A nanobody against the N-terminal domain of a lambda O-type replication protein

The target was a protein from a marine sediment metagenome that contains the N-terminal domain of bacteriophage lambda replication protein O. The site in question combined a helical surface with neighbouring loops, including the start of the chain.

Target sequence: MSWVKLDDNFAGHRKVLAAGLEAAWLHIEGLCYCAQQETDGAILDAALVKLTQFSKPKAERLAVRLVEVGLWERNGAGWLIHDYLDYNPSKKELEARRETKRRAGQAGGLSKQAGRERELANG

Starting nanobody (VHH): EVQLVESGGGLVQPGGSLRLSCAASGYIDSLYAMGWYRQAPGKGREFVAAIVSGGSTGYADSVKGRFTISRDNSKNTVYLQMNSLRAEDTAVYYCAAFVHYPSWGKYWGQGTQVTVSS

The predicted pose of the binder on its target:
């Protein structure tokens, strides 16, 4: 069973309970967004409504609630997940993991040299 | 990748009960949370219930007191017990799973239809 160790990484568990479930769920959706988009915890206002199934007014109210309980911070034109890099891999770490996985795929099977376009333009 | 298979949907009378199941398989080593969403015809998906790996649960206000989310760690399965069903609970119910390693990711099931009709 792979449900191990997750409460040990549940920083701010009391803050999550204080925020209410819907705010806690928005927080998890925000974590997924930041990991997928490699934003190191930053969420622009325009991105907030894209990362969740909550409506725009509701997502904004929940984000304010997350700031009130200290899970998020308001910063200029967006939000920041508090201490994101203390608990989550950075963009740099994610890039390194992709390179390691790519090398393992090349070693484990007949590799294809098709990865150049994912890098910089060779110009 | 994580695969999710929902089951347990069906037709039920108002006031009745159903139990939905969602079995997770594939790369589930870092499964952090599972939850249920629902989508009624012509509406967006709405949050219903969630459980995190430590066992903490939570519910949307519209289902609180009527629905219970639980898990069976031996089967990698999450259940949604739905009691006192109402016509407004009619929807396709989707399971979602969140993994945190190597990075956060969200996966959806295909959905199971729940219809509450007299």
């Amino acid at each position: 069973m792979s449900w191990v160790k997750l409460d040990d990484n549940f920083a701010g568990h009391r803050k999550v309970l204080a925020a209410g479930l819907e705010a806690a769920w928005l927080h998890i959706e925000g974590l997924c967004y930041c990991a997928q988009q490699e934003t190191d915890g930053a969420i622009l206002d325009a991105a907030l409504v894209k990362l969740t199934q909550f409506s725009k007014p509701k997502a904004e109210r929940l984000a304010v609630r997350l700031v009130e309980v200290g899970l998020w911070e308001r910063n200029g034109a967006g939000w920041l997940i508090h201490d994101y890099l203390d608990y989550n891999p950075s963009k740099k770490e994610l890039e390194a993991r992709r390179e390691t996985k790519r090398r393992a795929g090349q070693a484990g099977g007949l590799s294809k040299q098709a990865g150049r376009e994912r890098e910089l333009a060779n110009g | 990748e994580v695969q999710l298979v929902e089951s347990g949907g069906g037709l039920v009378q108002p006031g009745g009960s159903l139990r939905l199941s969602c079995a997770a398989s594939g790369y589930i080593d870092s499964l952090y949370a599972m939850g249920w969403y629902r989508q009624a015809p012509g509406k967006g998906r709405e949050f219903v219930a969630a459980i995190v790996s430590g066992g903490s649960t939570g519910y949307a206000d519209s289902v609180k007191g009527r629905f219970t989310i639980s898990r069976d760690n031996s089967k990698n399965t999450v259940y949604l017990q739905m009691n006192s069903l109402r016509a407004e609970d009619t929807a396709v119910y989707y399971c979602a799973a969140f993994v945190h390693y190597p990075s956060w990711g969200k996966y959806w099931g295909q959905g199971t239809q729940v219809t509450v009709s007299s």

All structures and changes in binding described here were computed from predicted interfaces, and none was measured. Each mutant was compared with the parent sequence, meaning the best design at that point. Residues are numbered sequentially along each chain, without an antibody scheme, and all edits were in the binder.

The first mutant changed alanine 33 to methionine in CDR1 and alanine 50 to tyrosine in CDR2. The starting nanobody could not be placed reliably on the target, so neither alanine had assignable contacts. The pair underperformed in silico and was dropped. The mutant's placement was also uncertain, leaving the loss without a structural explanation.

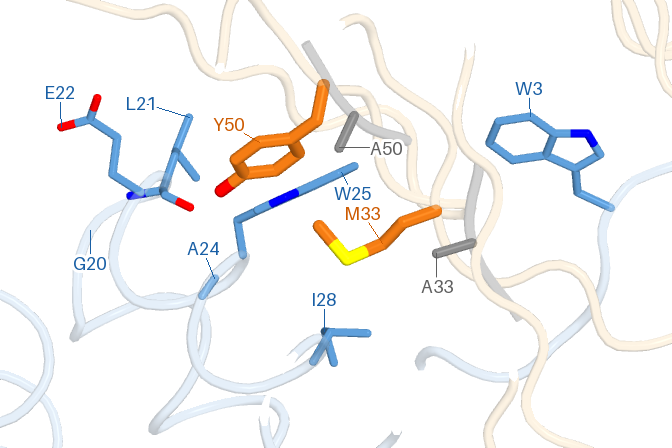
Alanine 33 to methionine and alanine 50 to tyrosine near target Trp3, Leu21 and Trp25, with old side chains gray, new ones orange and target residues blue. In every panel, a dashed line is a polar contact in that particular model; only those that persist from model to model count as bonds in the text.

In CDR3, phenylalanine 98 to leucine was combined with tyrosine 101 to arginine, again with no dependable starting contacts. Predicted binding was stronger, and the mutant became the parent sequence. It had a defined pose, with Leu98 against target Trp25 and Ile28, while Arg101 made no lasting contact. Leucine may have fitted this hydrophobic helical surface better than a rigid ring, but the edits were not tested separately.

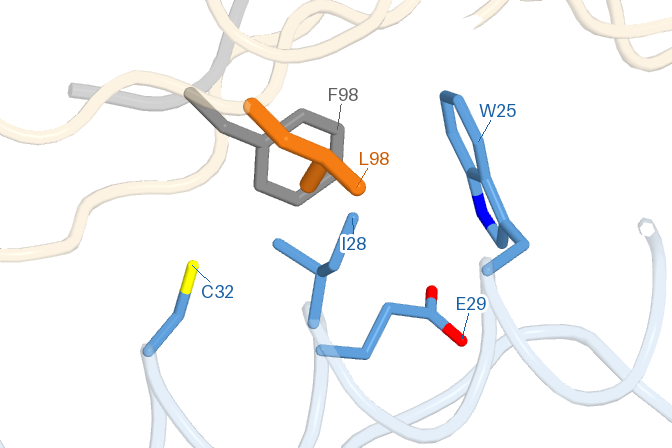
Phenylalanine 98 to leucine, with target Trp25, Ile28, Glu29 and Cys32.

Glycine 58 to isoleucine altered a CDR2 residue that grazed target Leu21. The result was a predicted loss, and glycine stayed. Ile58 lay against target Leu21, Glu22 and Trp25, and binder Ser56 reached Leu21. However, binder Val52 left Leu21, Trp104 lost a hydrogen bond to target Asn88, and Lys106 stopped packing against target Glu29. The added bulk probably shifted the binder, gaining local contact at a cost elsewhere.

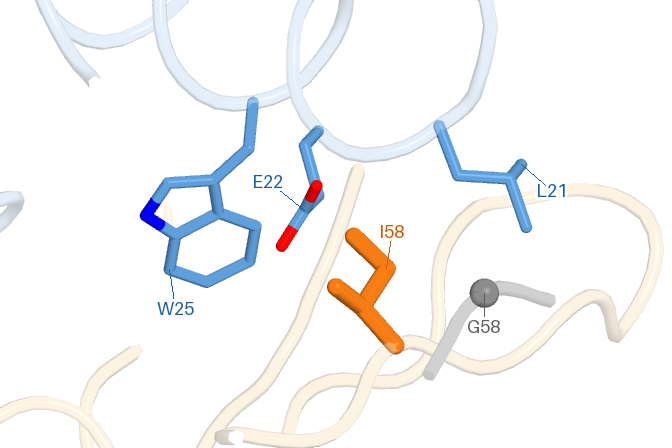
Glycine 58 to isoleucine, with target Leu21, Glu22 and Trp25.

The next edit, glycine 35 to serine, fell where CDR1 lightly touched target Trp25. Predicted binding was far weaker, so the parent sequence was retained. The mutant no longer had a reliable pose. There may have been no room for even a small side chain beside the tryptophan, or the backbone may have needed glycine's flexibility.

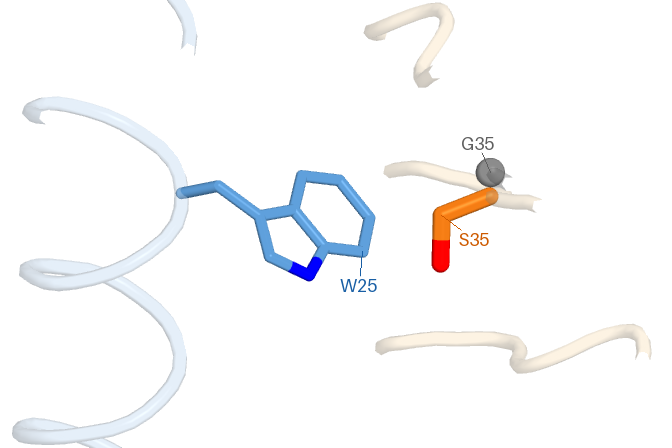
Glycine 35 to serine, with target Trp25.

Methionine 34 to valine was paired with serine 103 to threonine. Met34 in CDR1 rested on target Trp3, whereas Ser103 in CDR3 had no steady partner. This mutant outperformed the parent sequence in silico, and both edits were carried forward. Val34 remained on Trp3, now joined by binder Ile51, and Thr103 brushed target Ala35. Binder Ser30 and Trp104 lost their packing on target Val4 and Ala35, respectively. Compact valine perhaps let Trp3 settle better, although either edit could have been responsible.

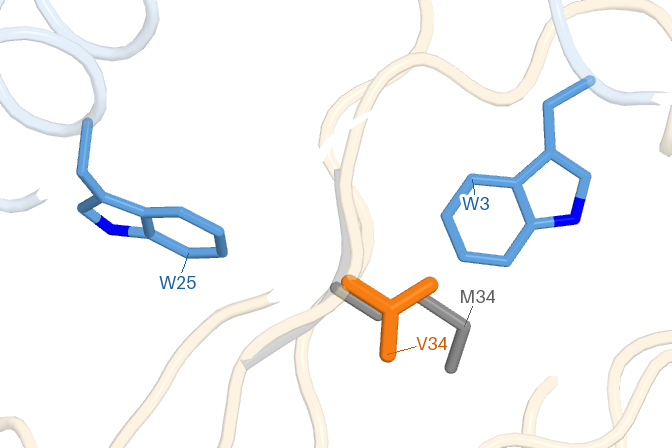
Methionine 34 to valine, with target Trp3 and Trp25.

Alanine 33 to glycine removed a CDR1 methyl group that sat against target Trp25. It brought a predicted gain and entered the parent sequence. Gly33 only skimmed target Trp3 and Trp25, while binder Val52 gained packing on Trp25 and binder Tyr37 lost it. Removing the methyl plausibly gave the large ring room to seat differently. This would fit the earlier loss with methionine here, though that mutant carried another edit.

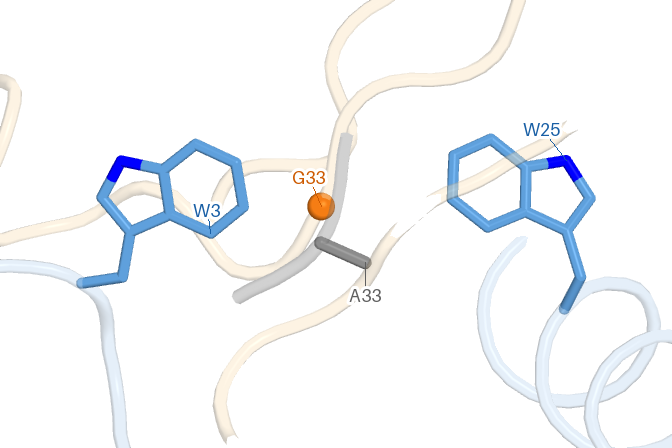
Alanine 33 to glycine, with target Trp3 and Trp25.

Isoleucine 28 to leucine and aspartate 29 to histidine were made together in CDR1. Both original residues lightly touched target Ser2 and Trp3, and Asp29 also reached Val4. Predicted binding was essentially unchanged, and neither edit was kept. Leu28 grazed only Ser2, and His29 retained the aspartate's faint contacts. Binder Asn73 gained a hydrogen bond to Trp3, while binder Tyr32 left target Phe10. Such loosely engaged side chains probably contributed little.

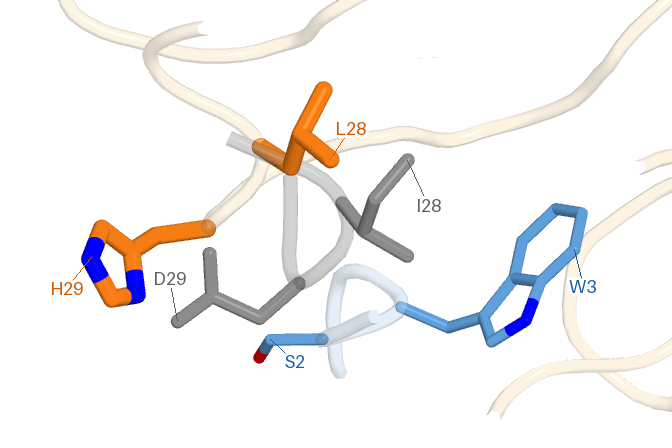
Isoleucine 28 to leucine and aspartate 29 to histidine, with target Ser2 and Trp3.

Serine 53 to tyrosine replaced a CDR2 residue that was hydrogen-bonded to the backbone of target Val4. The mutant performed about as well in silico, and serine remained. Tyr53 packed against target Trp3 and His13, but the serine's bond disappeared, as did a backbone hydrogen bond between binder Leu31 and Val4. New aromatic packing seems to have roughly offset the lost polar interactions.

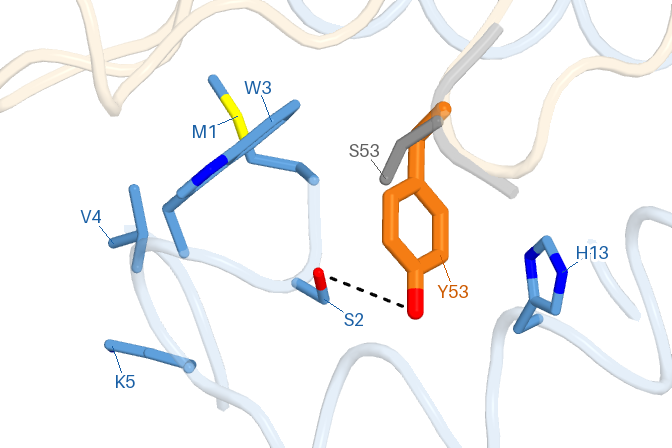
Serine 53 to tyrosine, with target Trp3, Val4 and His13 among the residues drawn.

Valine 34 to methionine was then combined with leucine 98 to isoleucine. Val34 had contacted target Trp3, and Leu98 target Trp25 and Ile28. A large predicted loss followed, and the pair was discarded. Both replacements kept those partners, with Ile98 also reaching target Cys32. Binder Tyr32 exchanged target Ile28 for Val4, and Trp104 gained a hydrogen bond to target Asn88. Isoleucine's branch near the backbone may have displaced Tyr32, but its effect could not be separated from the return of methionine.

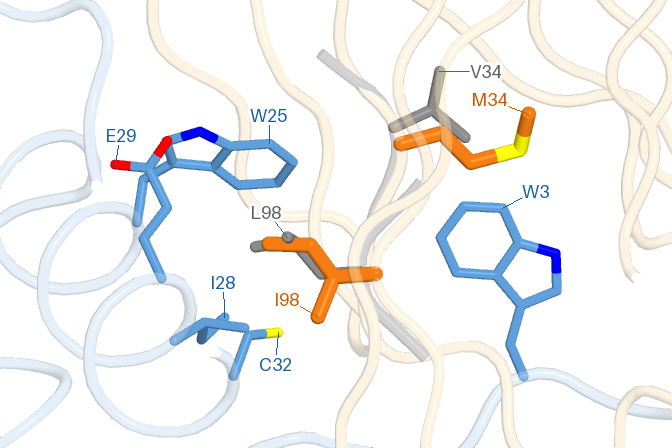
Valine 34 to methionine and leucine 98 to isoleucine, with target Trp3, Trp25, Ile28 and Cys32.

Leucine 98 to alanine, made alone, shortened the side chain lying across target Trp25 and Ile28. Predicted binding weakened, and leucine was retained. Ala98 reached only Trp25. Binder Tyr32 and Trp104 also lost Ile28, and Lys106 lost its hydrogen bond to target Gln53. New contacts from binder Tyr32, Ser53 and Trp104 to target Val4, Leu6 and Asn88, respectively, did not compensate. Leucine apparently supported a whole hydrophobic cluster around Ile28.

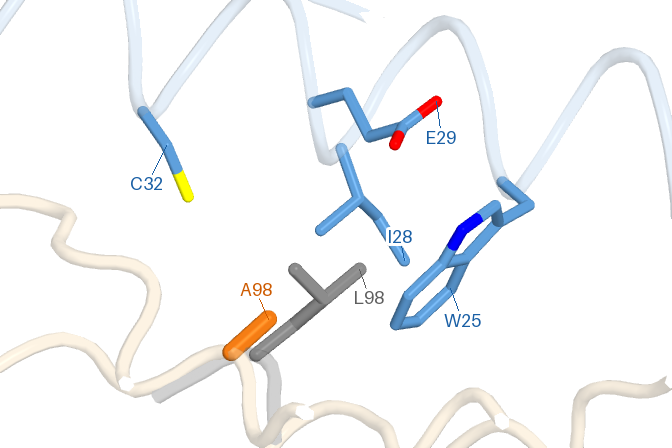
Leucine 98 to alanine, with target Trp25, Ile28, Glu29 and Cys32.

Another CDR3 mutant joined tryptophan 104 to phenylalanine with lysine 106 to serine. Trp104 had nestled among target Phe10, Ile28, Leu31 and Cys32, while Lys106 formed a salt bridge with target Glu29 and a hydrogen bond to Gln53. The mutant underperformed severely in silico and was set aside. No trustworthy pose remained. Shrinking the ring and removing the charge could each have cost an anchor, and their shares were unresolved.

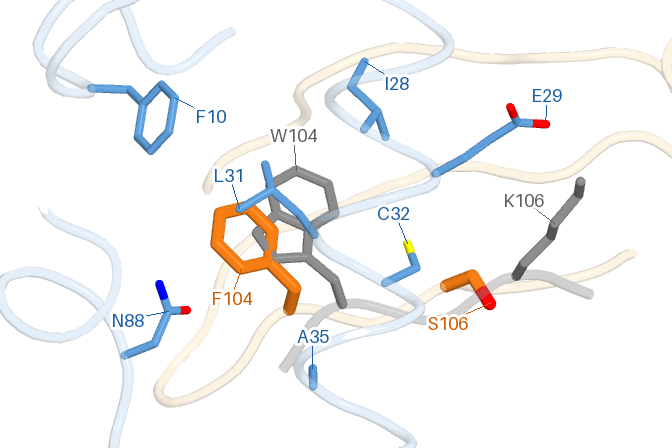
Tryptophan 104 to phenylalanine and lysine 106 to serine, with target Phe10, Ile28, Glu29, Leu31 and Cys32.

Alanine 96 to tryptophan enlarged a residue at the base of CDR3 that just reached target Trp25. The predicted loss was large, and the parent sequence stood. The mutant could not be positioned with confidence. A likely explanation was that the new ring claimed space needed by the target's tryptophan or by the binder's own loops.

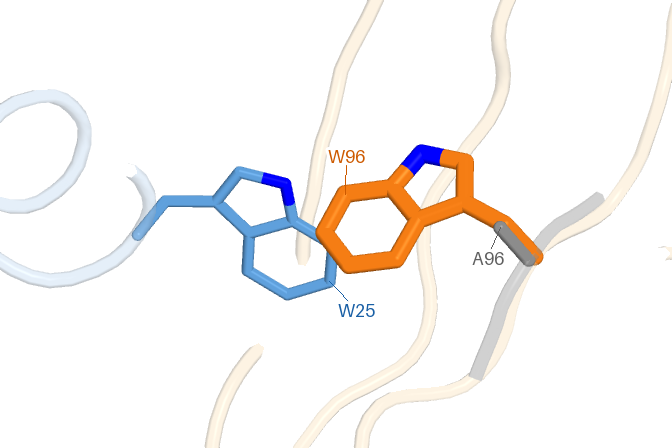
Alanine 96 to tryptophan, laid onto the parent sequence's pose, with target Trp25.

Valine 34 to arginine placed a charge at a CDR1 position that packed against target Trp3. Predicted binding was weaker, so valine stayed. Arg34 made only glancing contact with target Trp3 and Trp25, although binder Trp104 gained the hydrogen bond to target Asn88. A long, charged side chain was presumably a poor substitute for a compact nonpolar surface beside Trp3.

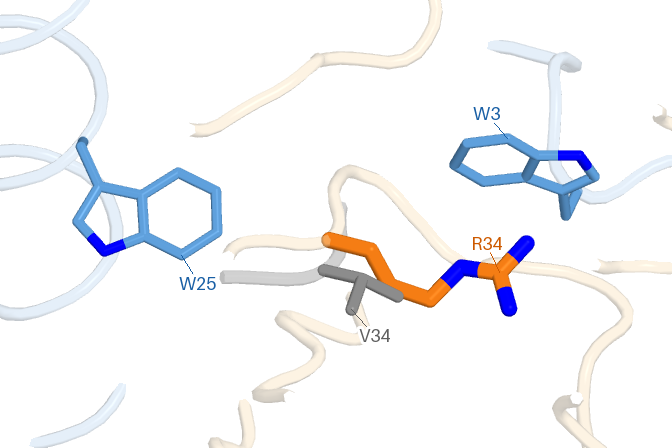
Valine 34 to arginine, with target Trp3 and Trp25.

Leucine 31 to isoleucine changed a CDR1 residue that leaned on target Trp3 and shared a backbone hydrogen bond with target Val4. The mutant outperformed the parent sequence in silico and replaced it. Ile31 preserved both interactions, and binder Trp104 bonded to target Asn88. That bond had also appeared in weaker mutants, so the contacts did not clearly explain the gain.

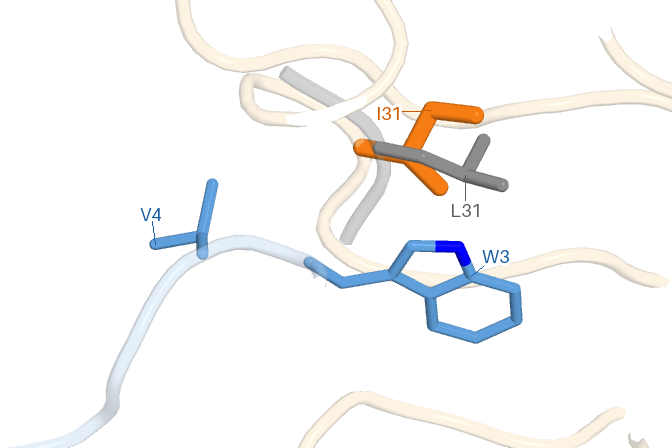
Leucine 31 to isoleucine, with target Trp3 and Val4.

Lysine 106 to glutamine neutralized the CDR3 residue that paired with target Glu29 and donated a hydrogen bond to Gln53. Predicted binding became much weaker, and the edit was rejected. Gln106 made neither interaction and merely brushed target Cys32. Binder Leu98 also lost contact with Glu29, and binder Trp108 with Gln53. Since glutamine can still form hydrogen bonds, the result suggested that lysine's charge, perhaps together with its reach, was important.

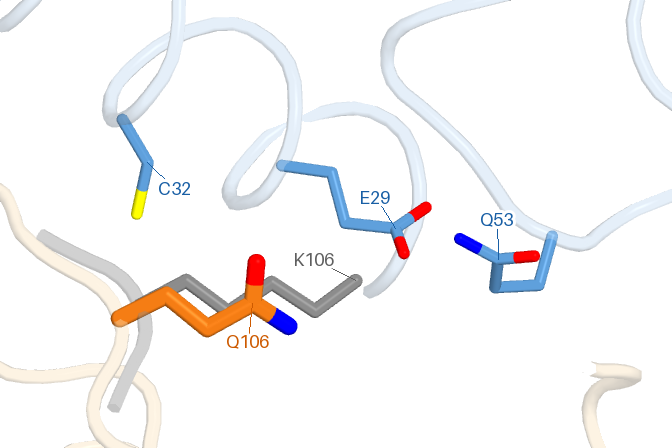
Lysine 106 to glutamine, with target Glu29, Cys32 and Gln53.

Isoleucine 51 to valine trimmed a CDR2 side chain resting against target Trp3. There was no appreciable predicted change, and isoleucine was kept. Val51 still packed against Trp3, suggesting that the extra carbon was dispensable.

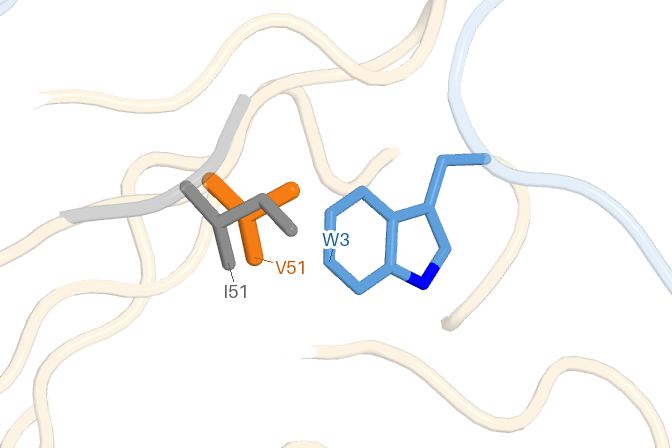
Isoleucine 51 to valine, with target Trp3.

Isoleucine 31 to alanine shortened the CDR1 residue that contacted target Trp3 and bonded to the backbone of Val4. In silico the mutant was about level with the parent sequence, which was retained. Ala31 touched both residues only lightly, binder Tyr32 left target Phe10, and binder Trp104 lost its bond to target Asn88. The contacts did not account for this tolerance, which argued against side-chain bulk as the source of isoleucine's advantage over leucine.

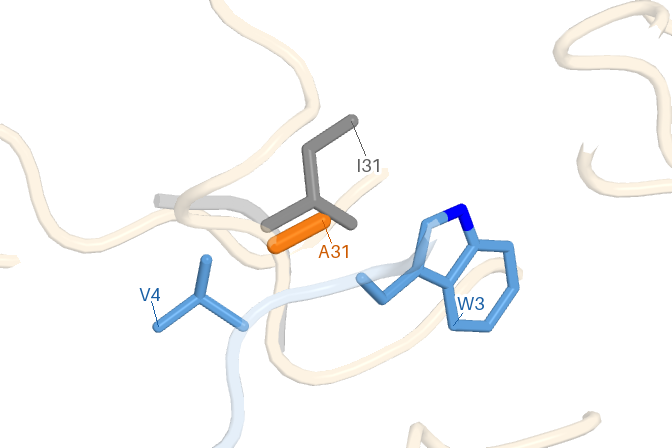
Isoleucine 31 to alanine, with target Trp3 and Val4.

Tyrosine 59 to arginine altered a CDR2 residue in marginal contact with target Glu22. Predicted binding stayed much the same, and the edit was not adopted. Arg59 likewise only grazed Glu22, while binder Asn76 gained contact with target Met1. No salt bridge formed, probably because the opposite charges were too far apart at this edge of the interface.

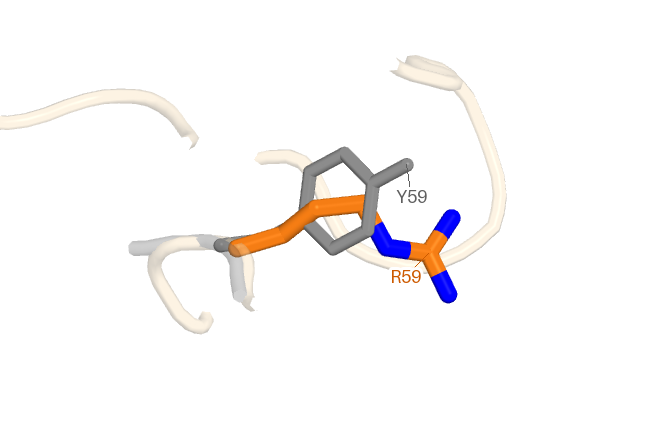
Tyrosine 59 to arginine, with no target residue close enough to be drawn.

The best design overall was the parent sequence established by leucine 31 to isoleucine. It also carried alanine 33 to glycine, methionine 34 to valine, phenylalanine 98 to leucine, tyrosine 101 to arginine and serine 103 to threonine. Its predicted binding was far stronger than that of the starting nanobody, and its interface was modelled with confidence.

Final nanobody: EVQLVESGGGLVQPGGSLRLSCAASGYIDSIYGVGWYRQAPGKGREFVAAIVSGGSTGYADSVKGRFTISRDNSKNTVYLQMNSLRAEDTAVYYCAALVHRPTWGKYWGQGTQVTVSS

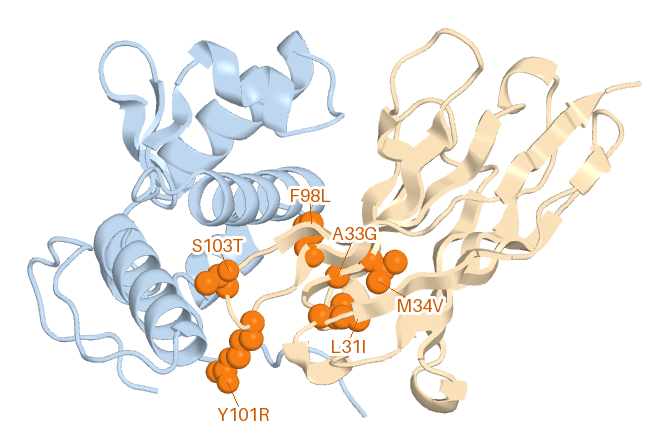
The whole final complex, with the target pale blue, the binder pale orange and the side chains that differ from the start as orange spheres.

The predictions favored a binder that surrounded target Trp3 and Trp25 while leaving their rings room. Trp3 lay against binder Ile31, Val34, Ile51 and Ser53 and framework residues Arg71 and Val78, while Asp29, Ile31 and Ser53 hydrogen-bonded to the backbone of target Val4. A compact nonpolar residue was preferred at position 34. Trp25 met binder Phe47, Ala50, Val52 and Leu98, with a hydrogen bond from Tyr37. Near it, the favored binder residues were very small: glycine at 33 and 35, and alanine at 96.

In CDR3, the predictions favored leucine at 98 against target Ile28 and a positively charged lysine at 106 opposite target Glu29 and Gln53. Binder Trp104 covered the hydrophobic patch around target Phe10 and Leu31, although its contribution was never isolated. Positions 28, 29, 51, 53 and 59 tolerated the edits tried, and position 31 accepted alanine in place of isoleucine. The changes to avoid, on the computed evidence, were added bulk beside Trp25 or at position 58, arginine at 34, a shortened side chain at 98 and loss of the charge at 106.